# Side-chain swaps in a minibinder against a Nitrosomonas phosphohistidine phosphatase

Target, phosphohistidine phosphatase from Nitrosomonas: MDLILWRHAEARDGFPDASRELTEKGLKQSQKIARWLKPRLPTNTRIVVSPAKRTQQTVQALTFEFETLDQVGTGAMPHAVLTAINWPYDDNTTIVVGHQPTLGKIASFLLYGDDAGLSVRKGSIWWFGCRHRNGQENIVLRAVLTPEVI

Starting minibinder, 71 residues: SEDKEIAEEIIEQIRKALAKAKKAGEKEIYFSIDYQNEYSAKVKRIVIDFIQKVVDEDKYGIIFLDEEEEN

Predicted complex (target, then binder):
């Protein structure tokens, strides 16, 4: 199973928090990452998105066909997200479009087995996979990039 | 320690790939290494901290090639 963690792009300040929209820069950030993802995503890619407006707008640069799950919303617990997407048992690629600190804590868990977290910048992705080698399953890091690099 | 020595070897390979990309004016580096196989959490932390620096501060994307999937 592959997992792509995608943090929402730059968003305006505002109230209520759930209604905060992407800036013009945030829309361009989302388009850059979406353009990079499109030729690289398998046809069986599942897309799971936080109900927050800024995450909805981020993923819409890639596709309008996605699942909205409250379980990946703001304040989501890392293990609750992994359970909601059936990690690592599905035979697919899953994109989670969500929020810090949750995404950074998932990444820290996959890499180190702890909950310390790590930095995931706005609009950026962390792509994890599984590799079966010598009778063992290992979590591998496949890519890390920010919209600024593309 | 052995972990630090292993991590520095991986980082040096990433530095070489980065220098090549910089000379060519490219923003993505493609890196072929079997770094996830049996490496300790300590080795991974040192390497990932360096990767985050490259991505965030030097503004490069890093794509890891699986040698078994290059063909």
């Amino acid at each position: 199973m592959d997992l792509i963690l995608w943090r929402h792009a730059e968003a305006r300040d505002g109230f209520p928090d759930a209604s905060r929209e992407l800036t013009e820069k945030g829309l361009k950030q989302s388009q850059k990452i979406a353009r990079w993802l499109k030729p690289r995503l398998p046809t069986n890619t599942r897309i799971v998105v936080s109900p927050a407006k800024r995450t909805q707008q981020t993923v819409q640069a890639l596709t309008f066909e996605f699942e909205t799950l409250d379980q990946v919303g703001t304040g989501a617990m890392p293990h609750a997200v992994l359970t909601a997407i059936n990690w690592p048992y599905d035979d697919n690629t899953t994109i989670v479009v969500g929020h810090q600190p949750t995404l950074g804590k998932i990444a820290s868990f996959l890499l180190y087995g702890d909950d310390a977290g790590l930095s995931v910048r706005k609009g950026s992705i962390w792509w994890f996979g599984c590799r079966h080698r010598n009778g063992q399953e290992n979590i591998v890091l496949r890519a890390v990039l920010t919209p600024e690099v593309i | 320690s052995e972990d630090k020595e292993i991590a520095e070897e991986i980082i040096e390979q990433i530095r070489k790939a980065l220098a090549k990309a910089k000379k060519a004016g490219e923003k993505e580096i493609y890196f072929s290494i079997d770094y996830q196989n049996e490496y300790s959490a300590k080795v991974k932390r040192i390497v990932i901290d360096f990767i985050q620096k490259v991505v965030d501060e030097d503004k490069y994307g890093i794509i890891f090639l699986d040698e078994e999937e290059e063909n």

The site combined a strand edge with a largely hydrophobic surface. The binder's second strand paired with the backbone of target Arg142 and Val144, while its third helix lay across target Leu111, Tyr112 and Trp126. All structures and outcomes here were predicted computationally, and real binding may differ.

## E28G/F64Y

The first candidate, E28G/F64Y, weakened the modelled interaction. Binder Glu28 had hydrogen-bonded to target Trp36, and binder Phe64 had rested against target Leu141 and Arg142. The candidate could not be placed reliably, so the cause stayed unclear.

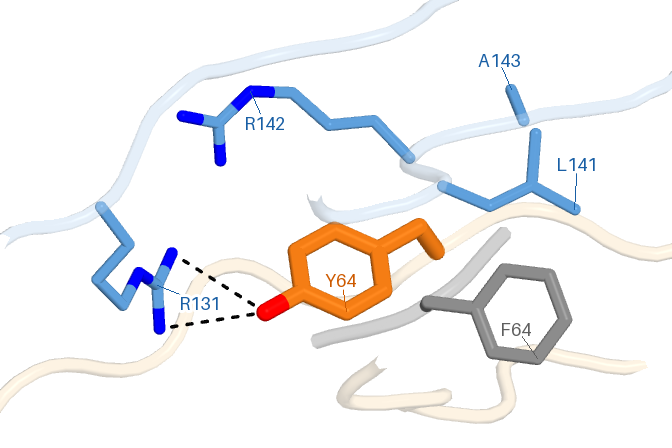
F64Y, with the old side chain gray, the new one orange, and target Arg131, Leu141, Arg142 and Ala143 blue. In every panel, a dashed line is a polar contact in that particular model; a bond that most other predictions lack is treated as absent in the text.

## D56Y/I62V

With D56Y/I62V, the modelled interaction became much stronger. On the binder's third helix, Asp56 had touched only target Arg121. Tyrosine added contact with target Ser119 and Thr146, and hydrogen-bonded to the Ser119 backbone and Trp126. Binder Val62 simply kept the strand pairing with target Val144, making tyrosine the likelier contributor. This candidate became the incumbent, the best design so far and the base for further swaps.

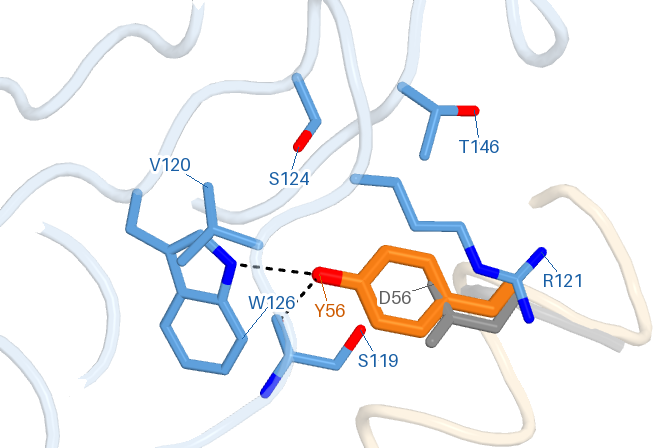
D56Y beside target Ser119, Arg121, Trp126 and Thr146.

## V62Y/E69D

V62Y/E69D gave a weaker modelled interaction than the incumbent. Binder Tyr62 kept the strand pairing and reached target Leu141, but binder Gln36 and Phe64 lost their packing there, suggesting crowding. The loop swap also removed a glancing contact with target Arg131.

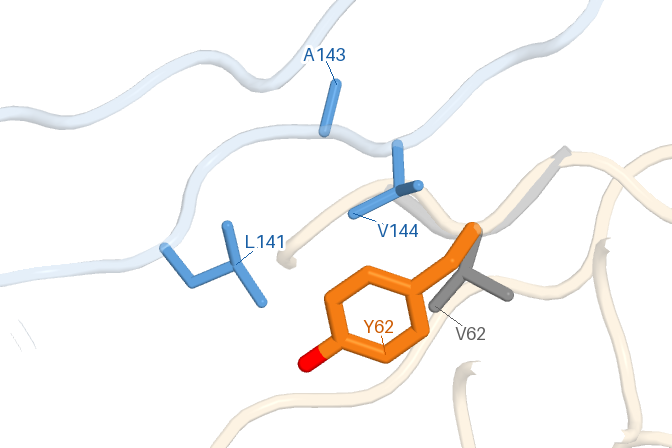
V62Y near target Leu141, Ala143 and Val144.

## I48V/E68D

I48V/E68D left the modelled interaction about the same. In the binder's third helix, the smaller valine still reached target Leu111, Tyr112 and Trp126. Neither acid at binder position 68 made a lasting contact. The incumbent stayed.

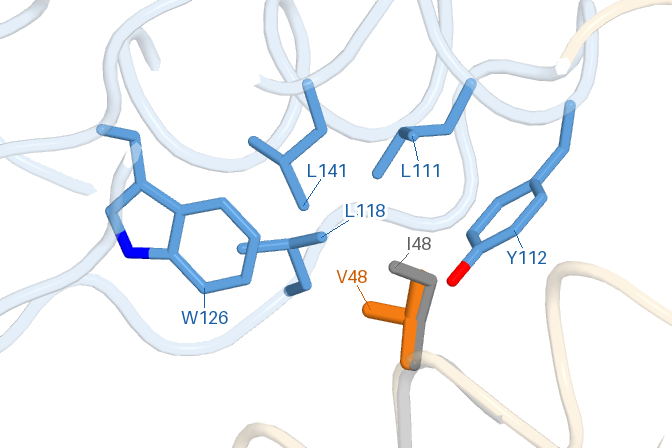
I48V facing target Leu111, Tyr112 and Trp126.

## Y56F/E68M

The modelled interaction weakened sharply with Y56F/E68M. Phenylalanine still lay against target Arg121 and Thr146, but without the hydroxyl it lost the hydrogen bonds to Ser119 and Trp126. Binder position 68 remained disengaged, which pointed to the hydroxyl as the important loss.

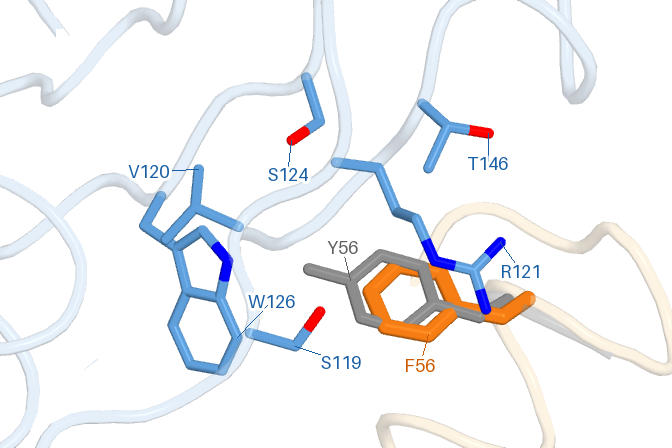
Y56F beside target Ser119, Arg121, Trp126 and Thr146.

## I48V/V55S

I48V/V55S made the modelled interaction much weaker. Binder Val55 had packed against target Val144 and Leu145, which the small, polar serine only grazed. Binder Val48 also lost touch with target Tyr112, but since I48V had been tolerated earlier, serine was the likelier cause.

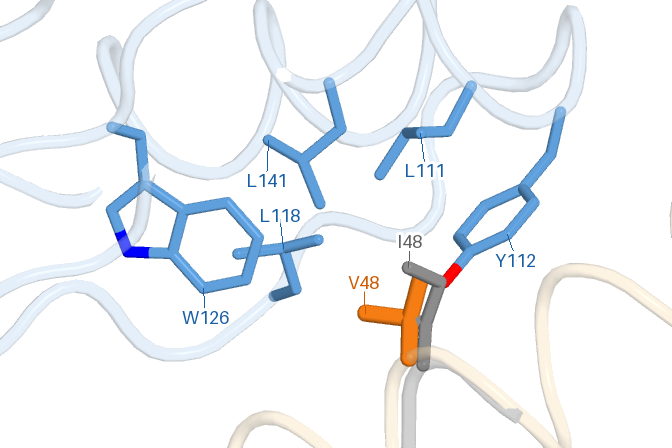
I48V with target Leu111, Tyr112 and Trp126.

## A41R/Y60I

After A41R/Y60I, the modelled interaction was essentially unchanged. Binder Arg41, on the third helix, leaned on target Tyr112 and hydrogen-bonded to its backbone, while binder Ile60 merely brushed target Val149. The added contacts brought no evident benefit, and neither swap was kept.

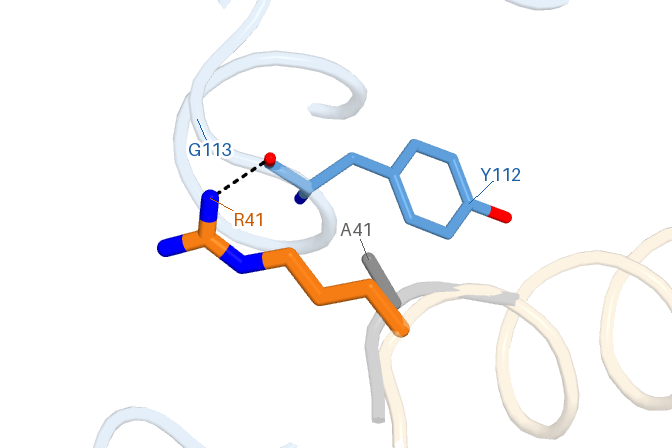
A41R near target Tyr112 and Gly113.

## I63W/E69R

I63W/E69R weakened the modelled interaction. On the binder's second strand, tryptophan extended contact from target Trp36 to Arg40, Trp127 and Ala143. However, binder Arg69 brought a positive charge close to target Arg142. Repulsion may have outweighed the extra packing, though the swaps were not tested separately.

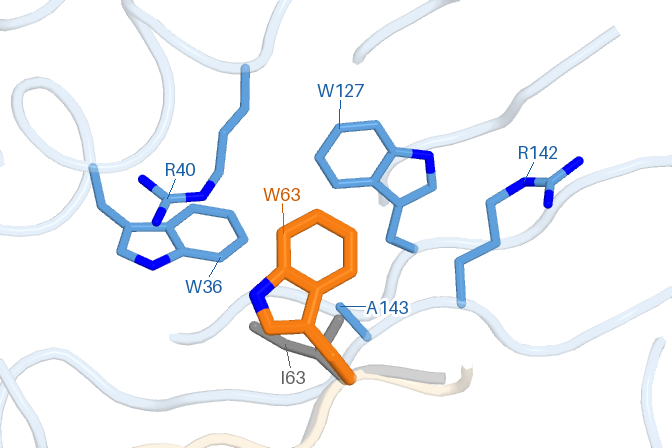
I63W among target Trp36, Arg40, Trp127 and Ala143.

## K59Y/D66E

The modelled interaction held roughly steady with K59Y/D66E. Binder Lys59 had formed a salt bridge with target Glu148, and binder Asp66 with target Arg131 and Arg142. The tyrosine instead rested on Glu148, and the glutamate grazed Arg142. These loop salt bridges seemed replaceable here, but the incumbent stayed.

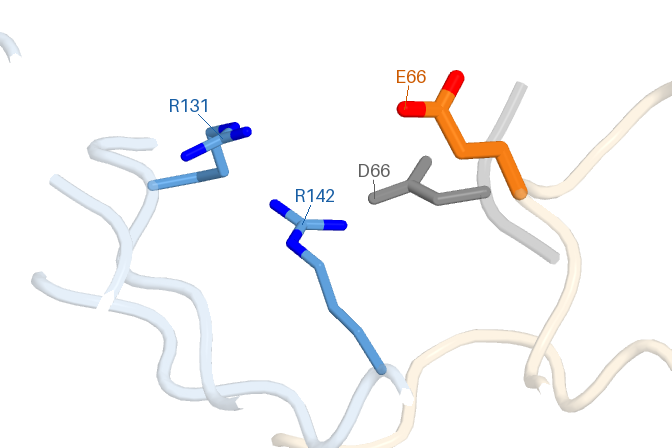
D66E beside target Arg131 and Arg142.

## R45Y/K59I

R45Y/K59I produced a far weaker modelled interaction. The swaps removed the binder's positive partners for target Asp114 and Glu148. Lost charge pairing was plausible as a cause, but no dependable pose emerged to support it.

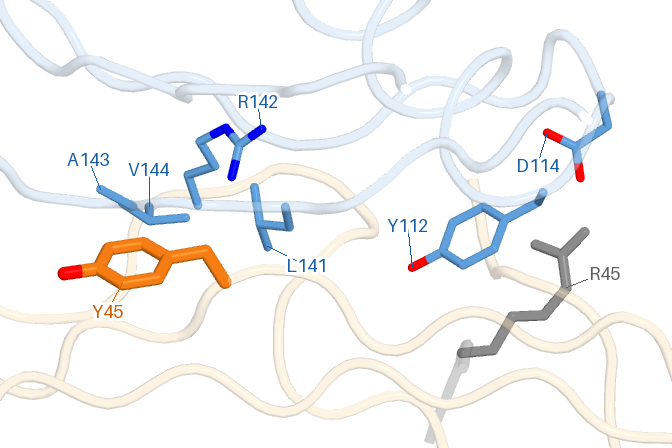
R45Y overlaid on the earlier design's pose, with target Tyr112 and Asp114.

## I48M/F64M

With I48M/F64M, the modelled interaction got weaker. Both methionines retained the old contacts, and binder Met48 also reached target Leu141. Meanwhile binder Gln36 lost its hydrogen bond and packing to that leucine, so the flexible replacements may have disturbed the local fit.

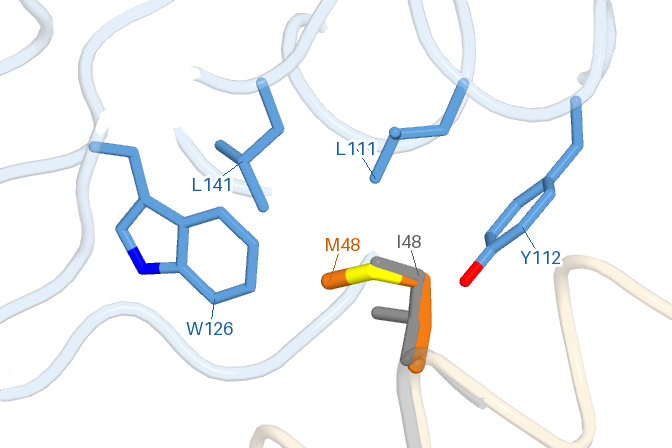
I48M facing target Leu111, Tyr112, Trp126 and Leu141.

## Y56S/E68Y

Y56S/E68Y greatly weakened the modelled interaction. Binder Ser56 touched only target Arg121, and binder Tyr68 found no stable partner. Serine offered a hydroxyl, but was apparently too short to deliver it to target Ser119 and Trp126.

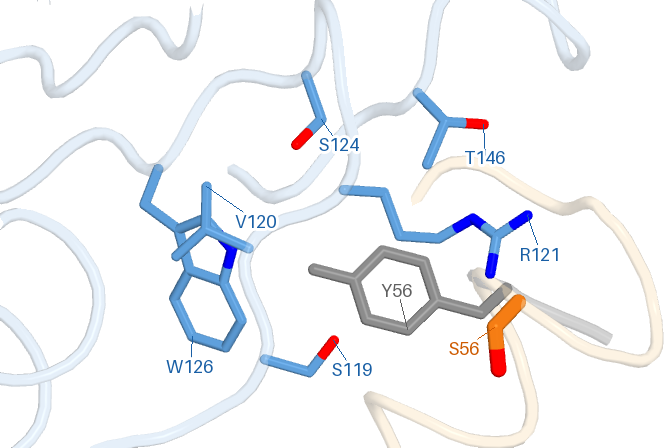
Y56S beside target Ser119, Arg121 and Trp126.

## Y56F/K59G

A much weaker modelled interaction followed Y56F/K59G. Phenylalanine again lost the hydrogen bonds to target Ser119 and Trp126, and glycine gave up the salt bridge to target Glu148. Every replacement of binder Tyr56 had accompanied a large decline, suggesting that its hydroxyl and reach mattered together.

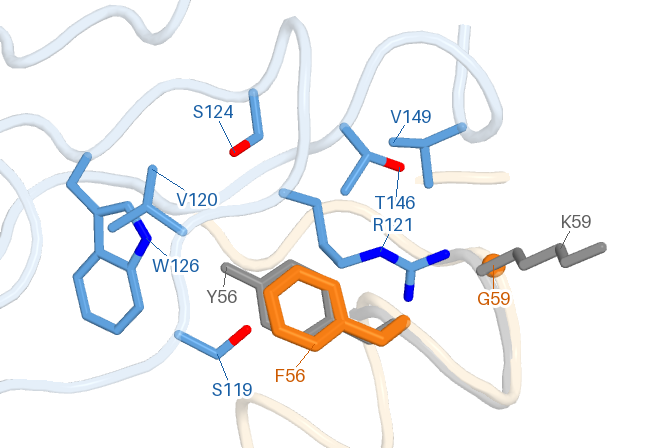
Y56F/K59G with target Ser119, Arg121, Trp126 and Val149.

## E28W/I48V

E28W/I48V strengthened the modelled interaction. On the binder's first strand, Glu28 had made polar contacts with target Trp36 and Arg40. Tryptophan instead packed against target Trp36, Leu145 and Val149, a hydrophobic patch suited to a broad ring. Binder Val48 kept the isoleucine's contacts and had seemed neutral before, so tryptophan probably drove the gain. Both swaps entered the incumbent.

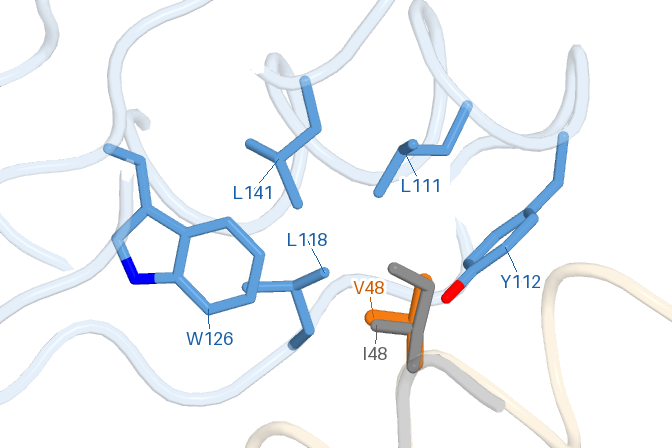
I48V near target Leu111, Tyr112 and Trp126.

## E12S/I33A

The modelled interaction grew stronger with E12S/I33A. On the binder's second helix, Ile33 had packed against target Arg131 and Val140, whereas alanine hydrogen-bonded to Arg131 through its own backbone. Binder Asn37 and Lys44 gained hydrogen bonds to the backbones of target Ile139 and Leu111, respectively.

The smaller side chain may have let the helix settle differently. Binder position 12 made no persistent contact, though an indirect effect remained possible. Both swaps were carried forward.

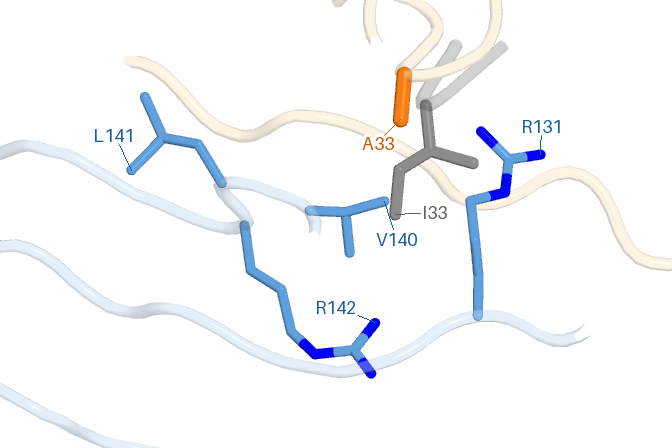
I33A beside target Arg131 and Val140.

## Q36S/R45K

Q36S/R45K left the modelled interaction weaker than the new incumbent's. Binder Gln36 had packed against target Leu141 and hydrogen-bonded to its backbone, and the shorter serine did neither. Binder Lys45 preserved the contacts with target Tyr112 and Asp114, so the clearer loss lay with serine.

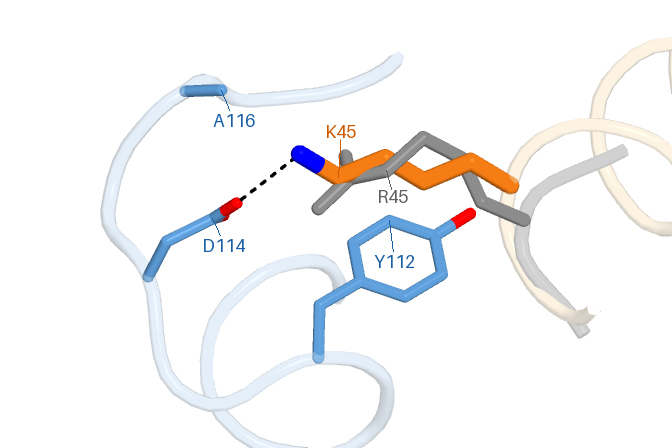
R45K near target Tyr112, Asp114 and Ala116.

## R45K/G61A

With R45K/G61A, the modelled interaction weakened. This time binder Lys45 kept target Tyr112 but lost the Asp114 salt bridge. Binder Ala61, like glycine, only skimmed the target, while binder Trp28 lost contact with target Val149. Either swap could have been responsible.

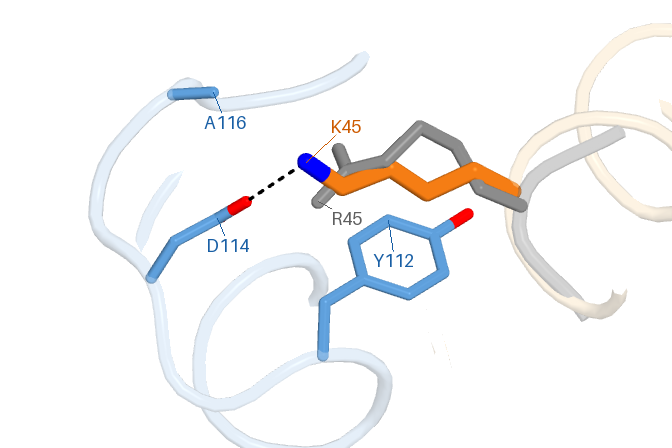
R45K beside target Tyr112 and Asp114.

## K59G/F64L

K59G/F64L made the modelled interaction weaker. Glycine removed both the packing and the salt bridge with target Glu148. Binder Leu64 kept the strand pairing and contact with target Leu141 and Arg142, though it may have covered them less well than a ring.

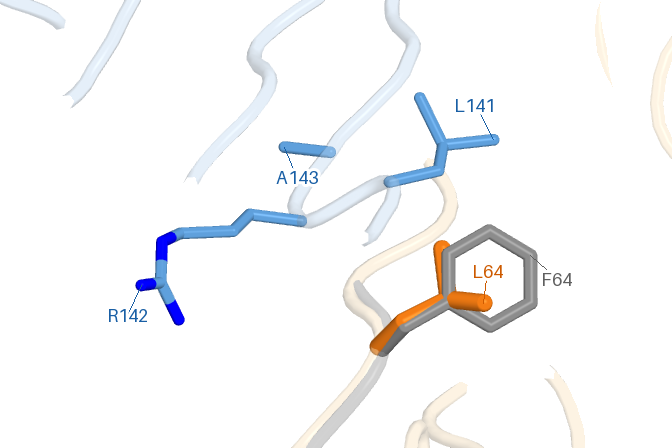
F64L against target Leu141, Arg142 and Ala143.

## R45K/F64L

The modelled interaction came out weaker for R45K/F64L. Both positions kept their partners, so their direct contacts did not explain the result. Elsewhere, binder Ala33, Asn37 and Lys44 lost their hydrogen bonds to the target, hinting at a shifted fit.

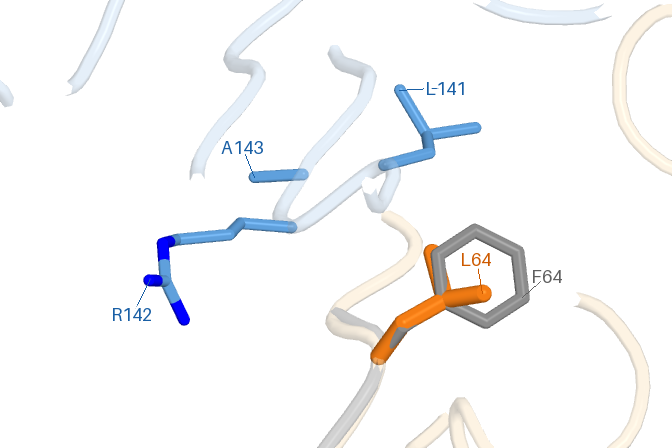
F64L with target Leu141, Arg142 and Ala143.

## The final design

The best design carried E12S/E28W/I33A/I48V/D56Y/I62V. Its interface was confidently predicted, and its modelled interaction was much stronger than the starting design's.

Final sequence: SEDKEIAEEIISQIRKALAKAKKAGEKWIYFSADYQNEYSAKVKRIVVDFIQKVVYEDKYGVIFLDEEEEN

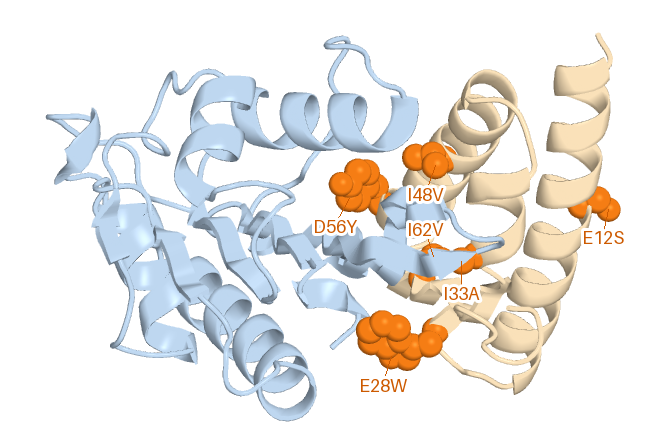
The final complex, with the target pale blue, the binder pale orange, and side chains that differ from the start as orange spheres.

## What this target wanted from a binder

The predictions most clearly favored tyrosine at binder position 56, reaching target Ser119 and Trp126 with its hydroxyl. They also favored hydrophobic packing from binder Trp28, Val55 and either valine or isoleucine at 48. Binder positions 62 and 64 carried the strand pairing, faring best with a compact branched residue and phenylalanine, respectively. Around that core, the preferred binder had a small Ala33, Gln36 reaching target Leu141, and Arg45 paired with target Asp114.

On the binder, the predictions disfavored replacing Tyr56, making position 55 polar, enlarging 62, shortening 36, or placing a positive charge beside target Arg142. Because swaps always came in pairs, these preferences remained inferences, firmest where several candidates agreed.